Engineer: The target is an AMP-binding enzyme C-terminal domain-containing protein from Desulfallaceae.

Target sequence: MTDTLSPNTLVLQVRKMEKALITHPNVADAVVIPQHSPAGEQRIRAFVEPADPPPSAESILAHFKNDWPDIQVPVDIIFKSIPRTPSGKVIRQQLLDS

Starting minibinder sequence: HLVKKQLITFMGVEFILSKKEMKKLKKSMIKGAPYVYKELKKDDSEKEAMDIIDDFIEFINVMDDLINGREPEKYDNVTFEEVEVPDEQ

Backbone model:
Amino acid sequence: MTDTLSPNTLVLQVRKMEKALITHPNVADAVVIPQHSPAGEQRIRAFVEPADPPPSAESILAHFKNDWPDIQVPVDIIFKSIPRTPSGKVIRQQLLDS
Amino acid sequence: HLVKKQLITFMGVEFILSKKEMKKLKKSMIKGAPYVYKELKKDDSEKEAMDIIDDFIEFINVMDDLINGREPEKYDNVTFEEVEVPDEQ
Repeated sequence: MTDTLSPNTLVLQVRKMEKALITHPNVADAVVIPQHSPAGEQRIRAFVEPADPPPSAESILAHFKNDWPDIQVPVDIIFKSIPRTPSGKVIRQQLLDS
Repeated sequence: HLVKKQLITFMGVEFILSKKEMKKLKKSMIKGAPYVYKELKKDDSEKEAMDIIDDFIEFINVMDDLINGREPEKYDNVTFEEVEVPDEQ
């Protein structure tokens, strides 16, 4: 997100961010979807499925920033069940539509 | 002064691409795929890494079809739509 829009870099950065979220003990699942336009507005949407007990957004963000202390764009924590196919692939249209 | 480009969504991120840009990006993605897979396997299972690479290849296939005037296959994780955008001159 900070370096490039290349799909090669995007895939690696997104996956590392998702891993940084799921290491939080109260996060059951996480999907990161950067919001990007050619005009330059960027943000990171972190969709988090909470575990029990549910975490605060502030604790998730603090945990995330331990791994990404120099992040330069806004990070939004959005609590939501993560829709996945039986094979485990995220259904991104359902995630973004609701 | 509008020109036609392709709006391709990959991993929820939108890419607005001319034919020339698709040719360049396709080449870059093909060249980079082995490295991306290797990097993913450092922290992901083989299945997780392959699932991500499958989506990567779907993007390459969609661009290849569009470049060559073919109708791309419809995938769940890669979408495409022709759009009209302002000329960038």

Analyst: Every structure and outcome here reflects how a prediction model sees the interface, and none is a laboratory measurement.

Engineer: The first candidate is V36Y. Binder Val36, in helix 1, rests against target Asn8 and Leu12. How does tyrosine fare?

Analyst: It scores far below the starting design, which stays. No reliable binding arrangement emerges, perhaps because the ring is too bulky for the space valine fills.

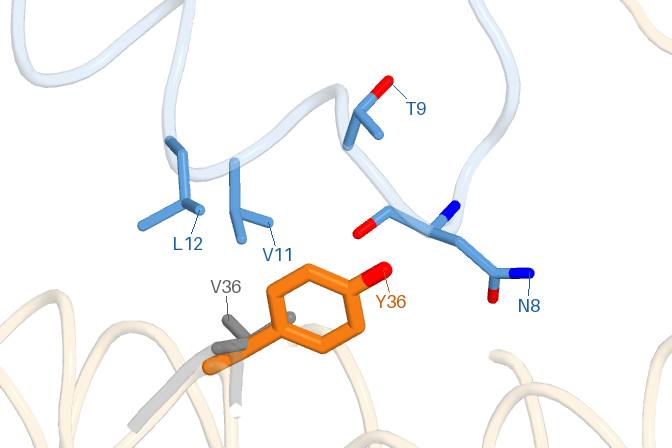
V36Y near target Asn8, Val11 and Leu12, with the old side chain gray, the new one orange and target residues blue. These views use one predicted model apiece and draw its polar contacts as dashes; a bond that most other predictions lack is treated as absent in the text.

Engineer: Binder Lys47, in helix 2, hydrogen bonds to the backbone of target Ser87. What about K47H?

Analyst: The replacement is predicted to be very harmful and is dropped. The binder cannot be placed with confidence. Histidine is shorter than lysine and usually uncharged, but whether that is the cause is unclear.

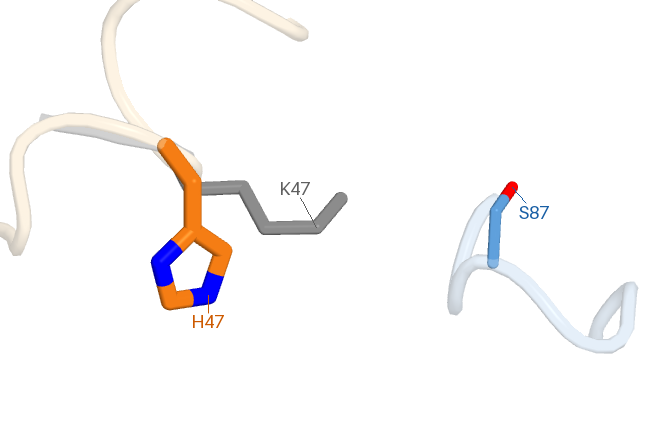
K47H laid onto the earlier design's pose, beside target Ser87.

Engineer: And K47N, replacing the same lysine that reaches target Ser87?

Analyst: This also scores far below the start, so lysine stays. Asparagine can donate hydrogen bonds, yet the binder's placement is again uncertain, leaving no contacts to explain the drop.

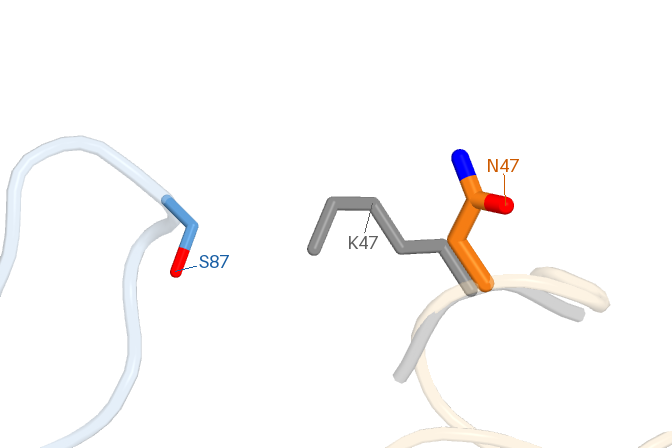
K47N overlaid on the earlier pose, with target Ser87.

Engineer: Next come F15Y and D76P together. Binder Phe15, in strand 2, lies against target Pro7 and Leu10, while the binder's loop residue Asp76 grazes target Gln93.

Analyst: The pair scores about level with the start and is not kept. Tyr15 retains the ring's contacts, adds target Thr4 and hydrogen bonds to the backbone of target Leu5. Pro76 stays peripheral, and binder Met11 gains target Arg92. Either these gains matter little here or the replacements offset each other.

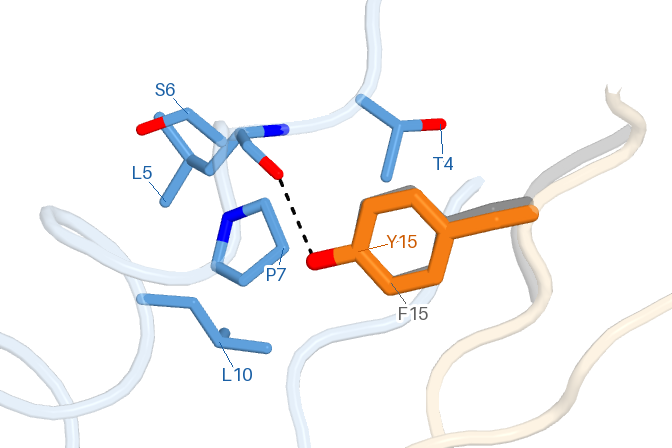
F15Y among target Thr4, Leu5, Pro7 and Leu10.

Engineer: What if F15M replaces that ring over target Pro7 and Leu10?

Analyst: It scores far below the start and is discarded. No dependable complex is predicted. A flexible methionine probably cannot cover the target's proline as a flat aromatic ring does.

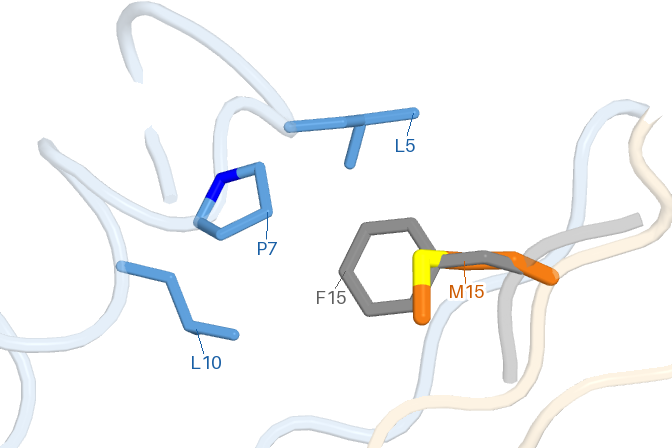
F15M laid onto the earlier pose, near target Leu5, Pro7 and Leu10.

Engineer: Now D51N with D76E. Binder Asp51, in helix 2, only skims target Ser87 and Lys89, as binder Asp76 does target Gln93.

Analyst: This candidate scores above the start and becomes the best design so far. Asn51 lies against target Lys89 and hydrogen bonds to the backbone of target Ser87, a bond binder Lys47 gives up. Glu76 just brushes target Ile91. An amide can donate to a backbone carbonyl where aspartate cannot, which may help, though neither replacement is tested alone.

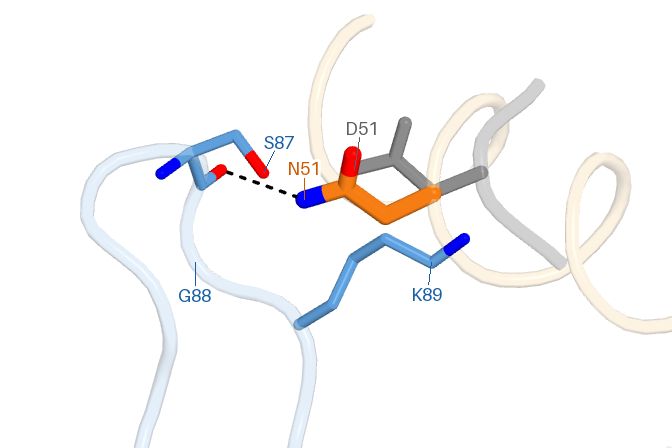
D51N beside target Ser87, Gly88 and Lys89.

Engineer: How about E76H with N77F? Binder Glu76 brushes target Ile91, and its loop neighbour Asn77 hydrogen bonds to the backbone of target Val90.

Analyst: Together they are predicted to be harmful, and neither is kept. His76 grazes target Arg92 and Gln93, while Phe77 leans on that arginine without the Val90 bond. Binder residues 12 to 14 gain contacts with target His36, but losing the polar anchor may outweigh that.

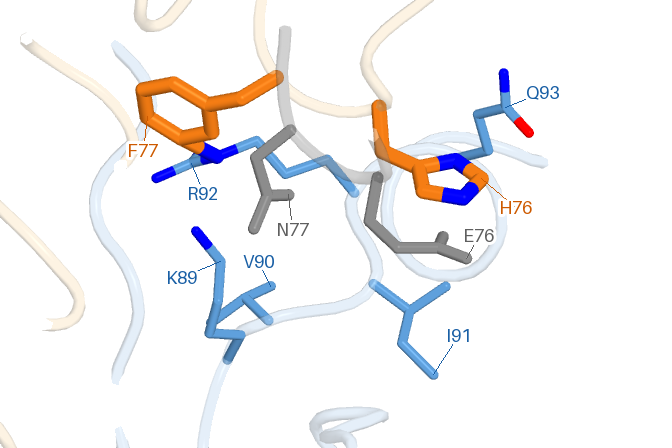
N77F and E76H near target Val90, Ile91, Arg92 and Gln93.

Engineer: The next candidate combines L40V and E58D. Binder Leu40, in helix 1, contacts target Val11, Leu12 and Arg15. Binder Glu58, in helix 2, forms a salt bridge with target Lys89.

Analyst: It scores far below the best design so far and is dropped. The binder finds no trustworthy position. Both replacements preserve the chemistry but shorten the side chain, so either could leave a partner out of reach.

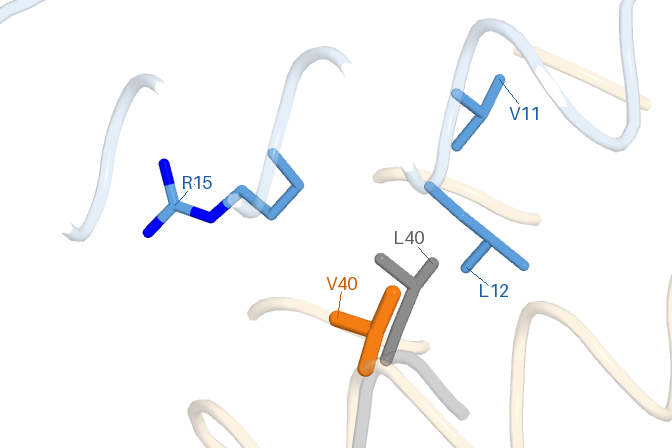
L40V overlaid on the earlier pose, with target Val11, Leu12 and Arg15.

Engineer: What does F15Y do alone, with binder Phe15 still against target Pro7 and Leu10?

Analyst: It is predicted to be helpful and is carried forward. Tyr15 contacts target Thr4 and Pro7 and hydrogen bonds to the backbone of target Leu5. Binder Gly12 and Glu14 also gain backbone bonds with target His36. The hydroxyl plausibly anchors the ring. The earlier pairing had different residues at binder positions 51 and 76, which may have masked the benefit.

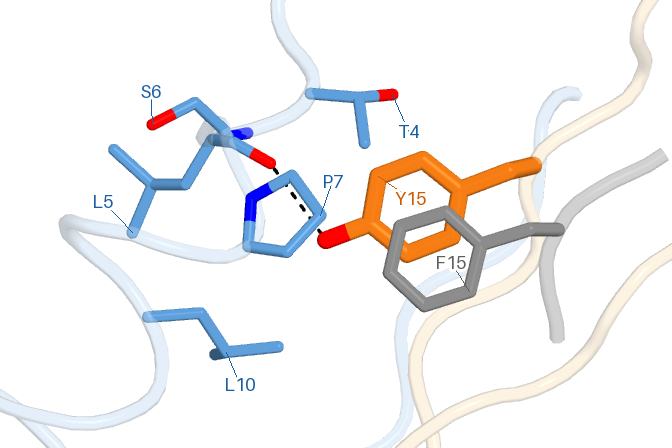
F15Y with target Thr4, Leu5, Pro7 and Leu10.

Engineer: Binder Phe10, in strand 1, covers target Pro7, Leu10 and Val11. What happens with F10V?

Analyst: That scores far below the best design so far, so phenylalanine stays. Valine makes no lasting target contact, and neighbouring binder residues lose contacts with target Val14 and His36. The large ring likely both fills this hydrophobic patch and positions the adjoining loop.

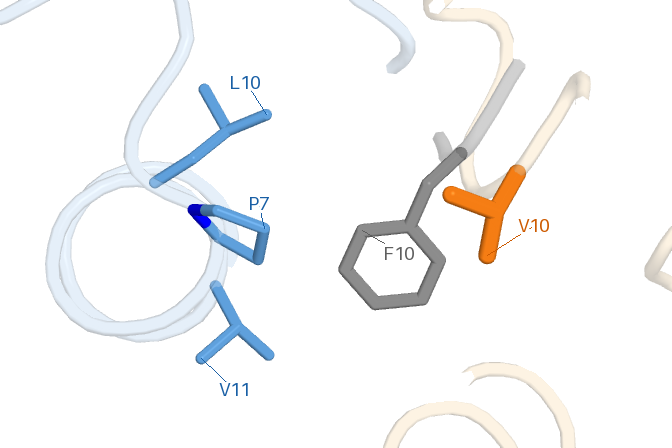
F10V opposite target Pro7, Leu10 and Val11.

Engineer: Next are D55P and E76D. Binder Asp55, in helix 2, forms salt bridges with target Lys89 and Arg92. Binder Glu76 lightly touches target Ile91, Arg92 and Gln93.

Analyst: The pair is predicted to be very harmful and is set aside. No convincing complex appears. Proline removes the negative charge and tends to disrupt helices, making it the likelier cause, although E76D could contribute.

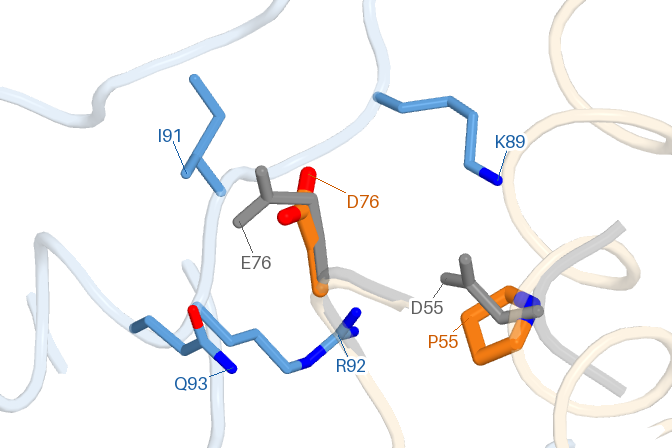
E76D and D55P laid onto the earlier pose, near target Lys89, Ile91, Arg92 and Gln93.

Engineer: And I52V? Binder Ile52, in helix 2, sits against target Arg15.

Analyst: It is predicted to be harmless, with no gain, so isoleucine remains. Val52 touches target Val11 instead. Some contacts elsewhere disappear, including binder Asp55's bridge to target Arg92, yet a smaller branched hydrophobic residue seems adequate here.

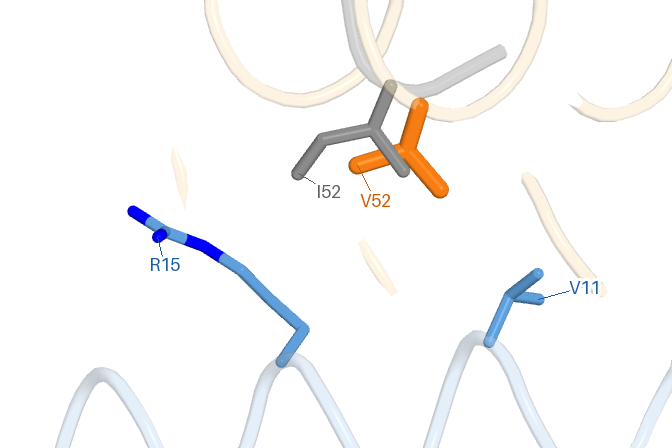
I52V near target Val11 and Arg15.

Engineer: Now E39M with E48R. Binder Glu39, in helix 1, touches target Leu12, and binder Glu48, in helix 2, forms a salt bridge with target Arg15.

Analyst: This scores below the best design so far and is not kept. Met39 still touches target Leu12, but Arg48 brings a positive charge close to target Arg15 and Arg84. Trading attraction for repulsion is the probable cost, though the pair does not isolate it.

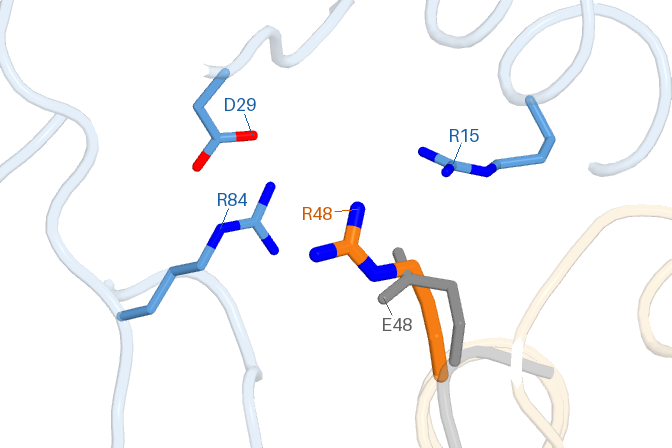
E48R with target Arg15, Asp29 and Arg84.

Engineer: Binder Met11, in the loop between strands 1 and 2, contacts target Val11, Val14 and Arg92. How does M11Y do?

Analyst: It scores above the best design so far and takes its place. Tyr11 keeps those partners and adds target Leu10. Elsewhere, binder Asp54 meets target Lys89, and binder Glu76 gains a backbone bond with target Gln93. The broad ring may better fill the space between the target's helix and its Arg92.

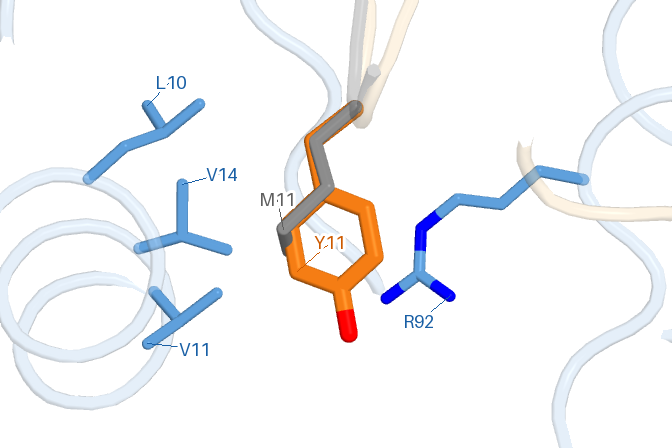
M11Y among target Leu10, Val11, Val14 and Arg92.

Engineer: Y11F removes the hydroxyl from that tyrosine, which lies against target Leu10, Val11, Val14 and Arg92. What follows?

Analyst: The replacement is predicted to be harmful, so tyrosine stays. Phe11 touches the same residues, so the contacts do not explain the difference. The hydroxyl might suit the polar surroundings of the arginine.

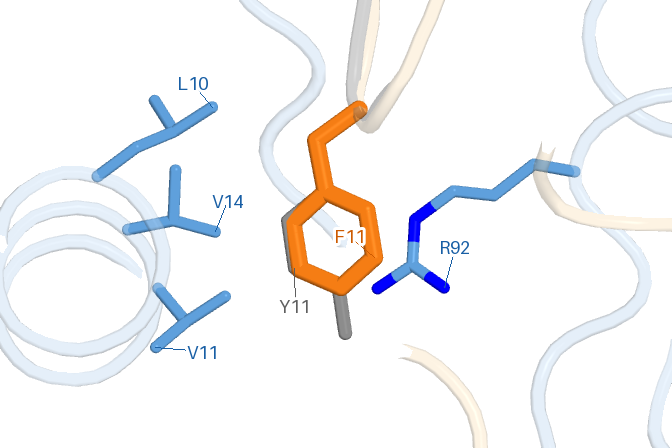
Y11F beside target Leu10, Val11, Val14 and Arg92.

Engineer: What about Y15L with N77D? Binder Tyr15 touches target Thr4 and Pro7 and bonds to the Leu5 backbone. Binder Asn77 hydrogen bonds to the backbones of target Val90 and Arg92, and to that arginine's side chain.

Analyst: The candidate scores below the best design so far and is dropped. Leu15 hardly reaches target Leu5, Asp77 only skims target Arg92, and binder Glu76 and Thr79 lose contacts with target Gln93. Each replacement removes a hydrogen bond donor, and leucine also lacks the ring, so either could be responsible.

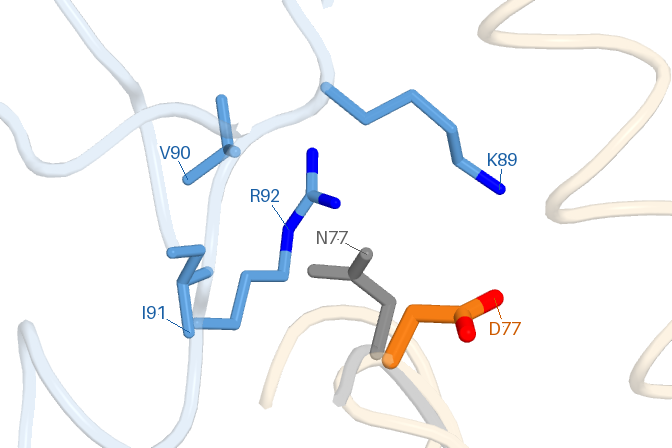
N77D near target Val90, Ile91 and Arg92.

Engineer: Next, K47L with I52R. Binder Lys47 now only grazes target Ser87, while binder Ile52 rests on target Val11 and Arg15.

Analyst: They are predicted to be very harmful together, and both are discarded. Leu47 meets target Arg92, Gln93 and Leu96, Arg52 has no stable partner, and the backbone bonds to target His36 vanish. This suggests the binder shifts, possibly because its new arginine is repelled by target Arg15, though losing Lys47 could also matter.

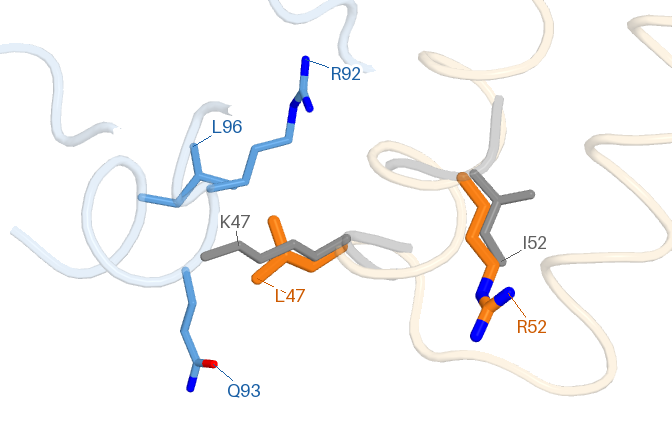
I52R and K47L, with the old binder laid onto the new pose, near target Arg92, Gln93 and Leu96.

Engineer: Binder Glu76 lies against target Ile91 and shares a backbone hydrogen bond with target Gln93. How does E76I compare?

Analyst: It scores about even with the best design so far, so glutamate stays. Ile76 contacts target Lys89 and Ile91, while the backbone bond and binder Thr79's contact with target Gln93 are lost. New packing may balance those losses.

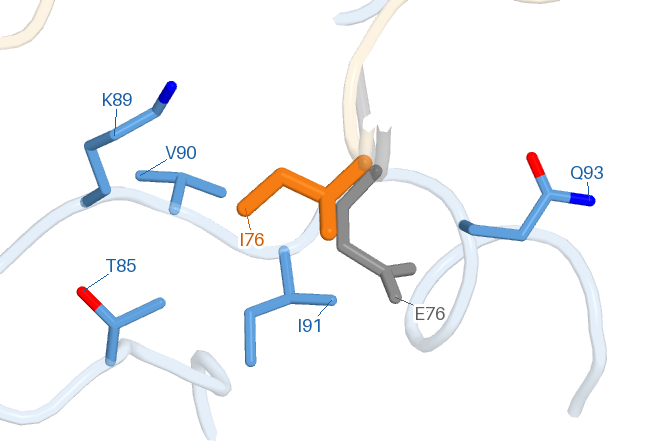
E76I with target Lys89, Ile91 and Gln93.

Engineer: And D43E? Binder Asp43, in helix 1, hydrogen bonds through its backbone to target Lys19.

Analyst: That is predicted to be harmless, but brings no advantage and is not kept. Glu43 makes the same bond, presumably because a backbone contact depends little on side chain length.

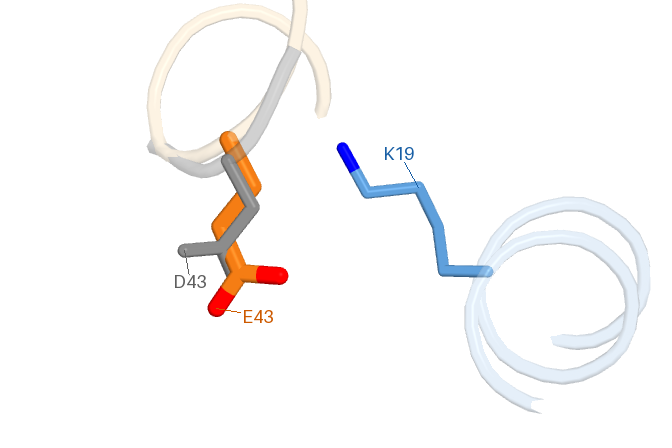
D43E beside target Lys19.

Engineer: Which design is best overall?

Analyst: The one carrying M11Y, F15Y, D51N and D76E. It scores far above the start, and its interface is predicted with confidence.

Final sequence: HLVKKQLITFYGVEYILSKKEMKKLKKSMIKGAPYVYKELKKDDSEKEAMNIIDDFIEFINVMDDLINGREPEKYENVTFEEVEVPDEQ

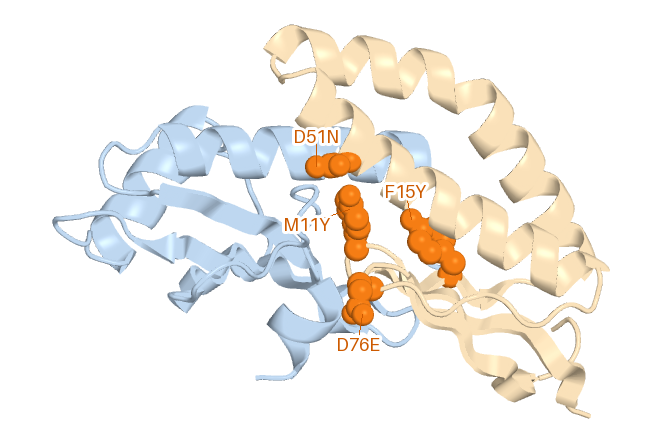
The whole final complex, with the target pale blue, the binder pale orange and side chains that differ from the start as orange spheres.

Engineer: What does this target want from a binder?

Analyst: The predictions favor aromatic rings over the hydrophobic patch formed by target Pro7, Leu10, Val11 and Val14: phenylalanine at binder position 10 and tyrosine at 11 and 15. Nearby, the backbone of binder Gly12 and Glu14 pairs with target His36, while binder Val36, Leu40, Ile52 and Phe56 line the target's helix.

Around that patch the target is positively charged, and the favored design answers with acidic residues: binder Asp44 and Glu48 toward target Arg15, and binder Asp55 and Glu58 toward target Lys89. Asparagines at binder positions 51 and 77 supply hydrogen bonds to the target's backbone at Ser87, Val90 and Arg92.

In the binder, the predictions tolerate glutamate at 43, valine at 52 and isoleucine at 76. They disfavor losing the rings at 10 or 15, removing the hydroxyl at 11, putting a bulky ring at 36 and replacing Lys47. On the less certain evidence of paired replacements, they also argue against arginine near target Arg15, proline in helix 2, shorter side chains at binder positions 40 and 58, and giving up binder Asn77.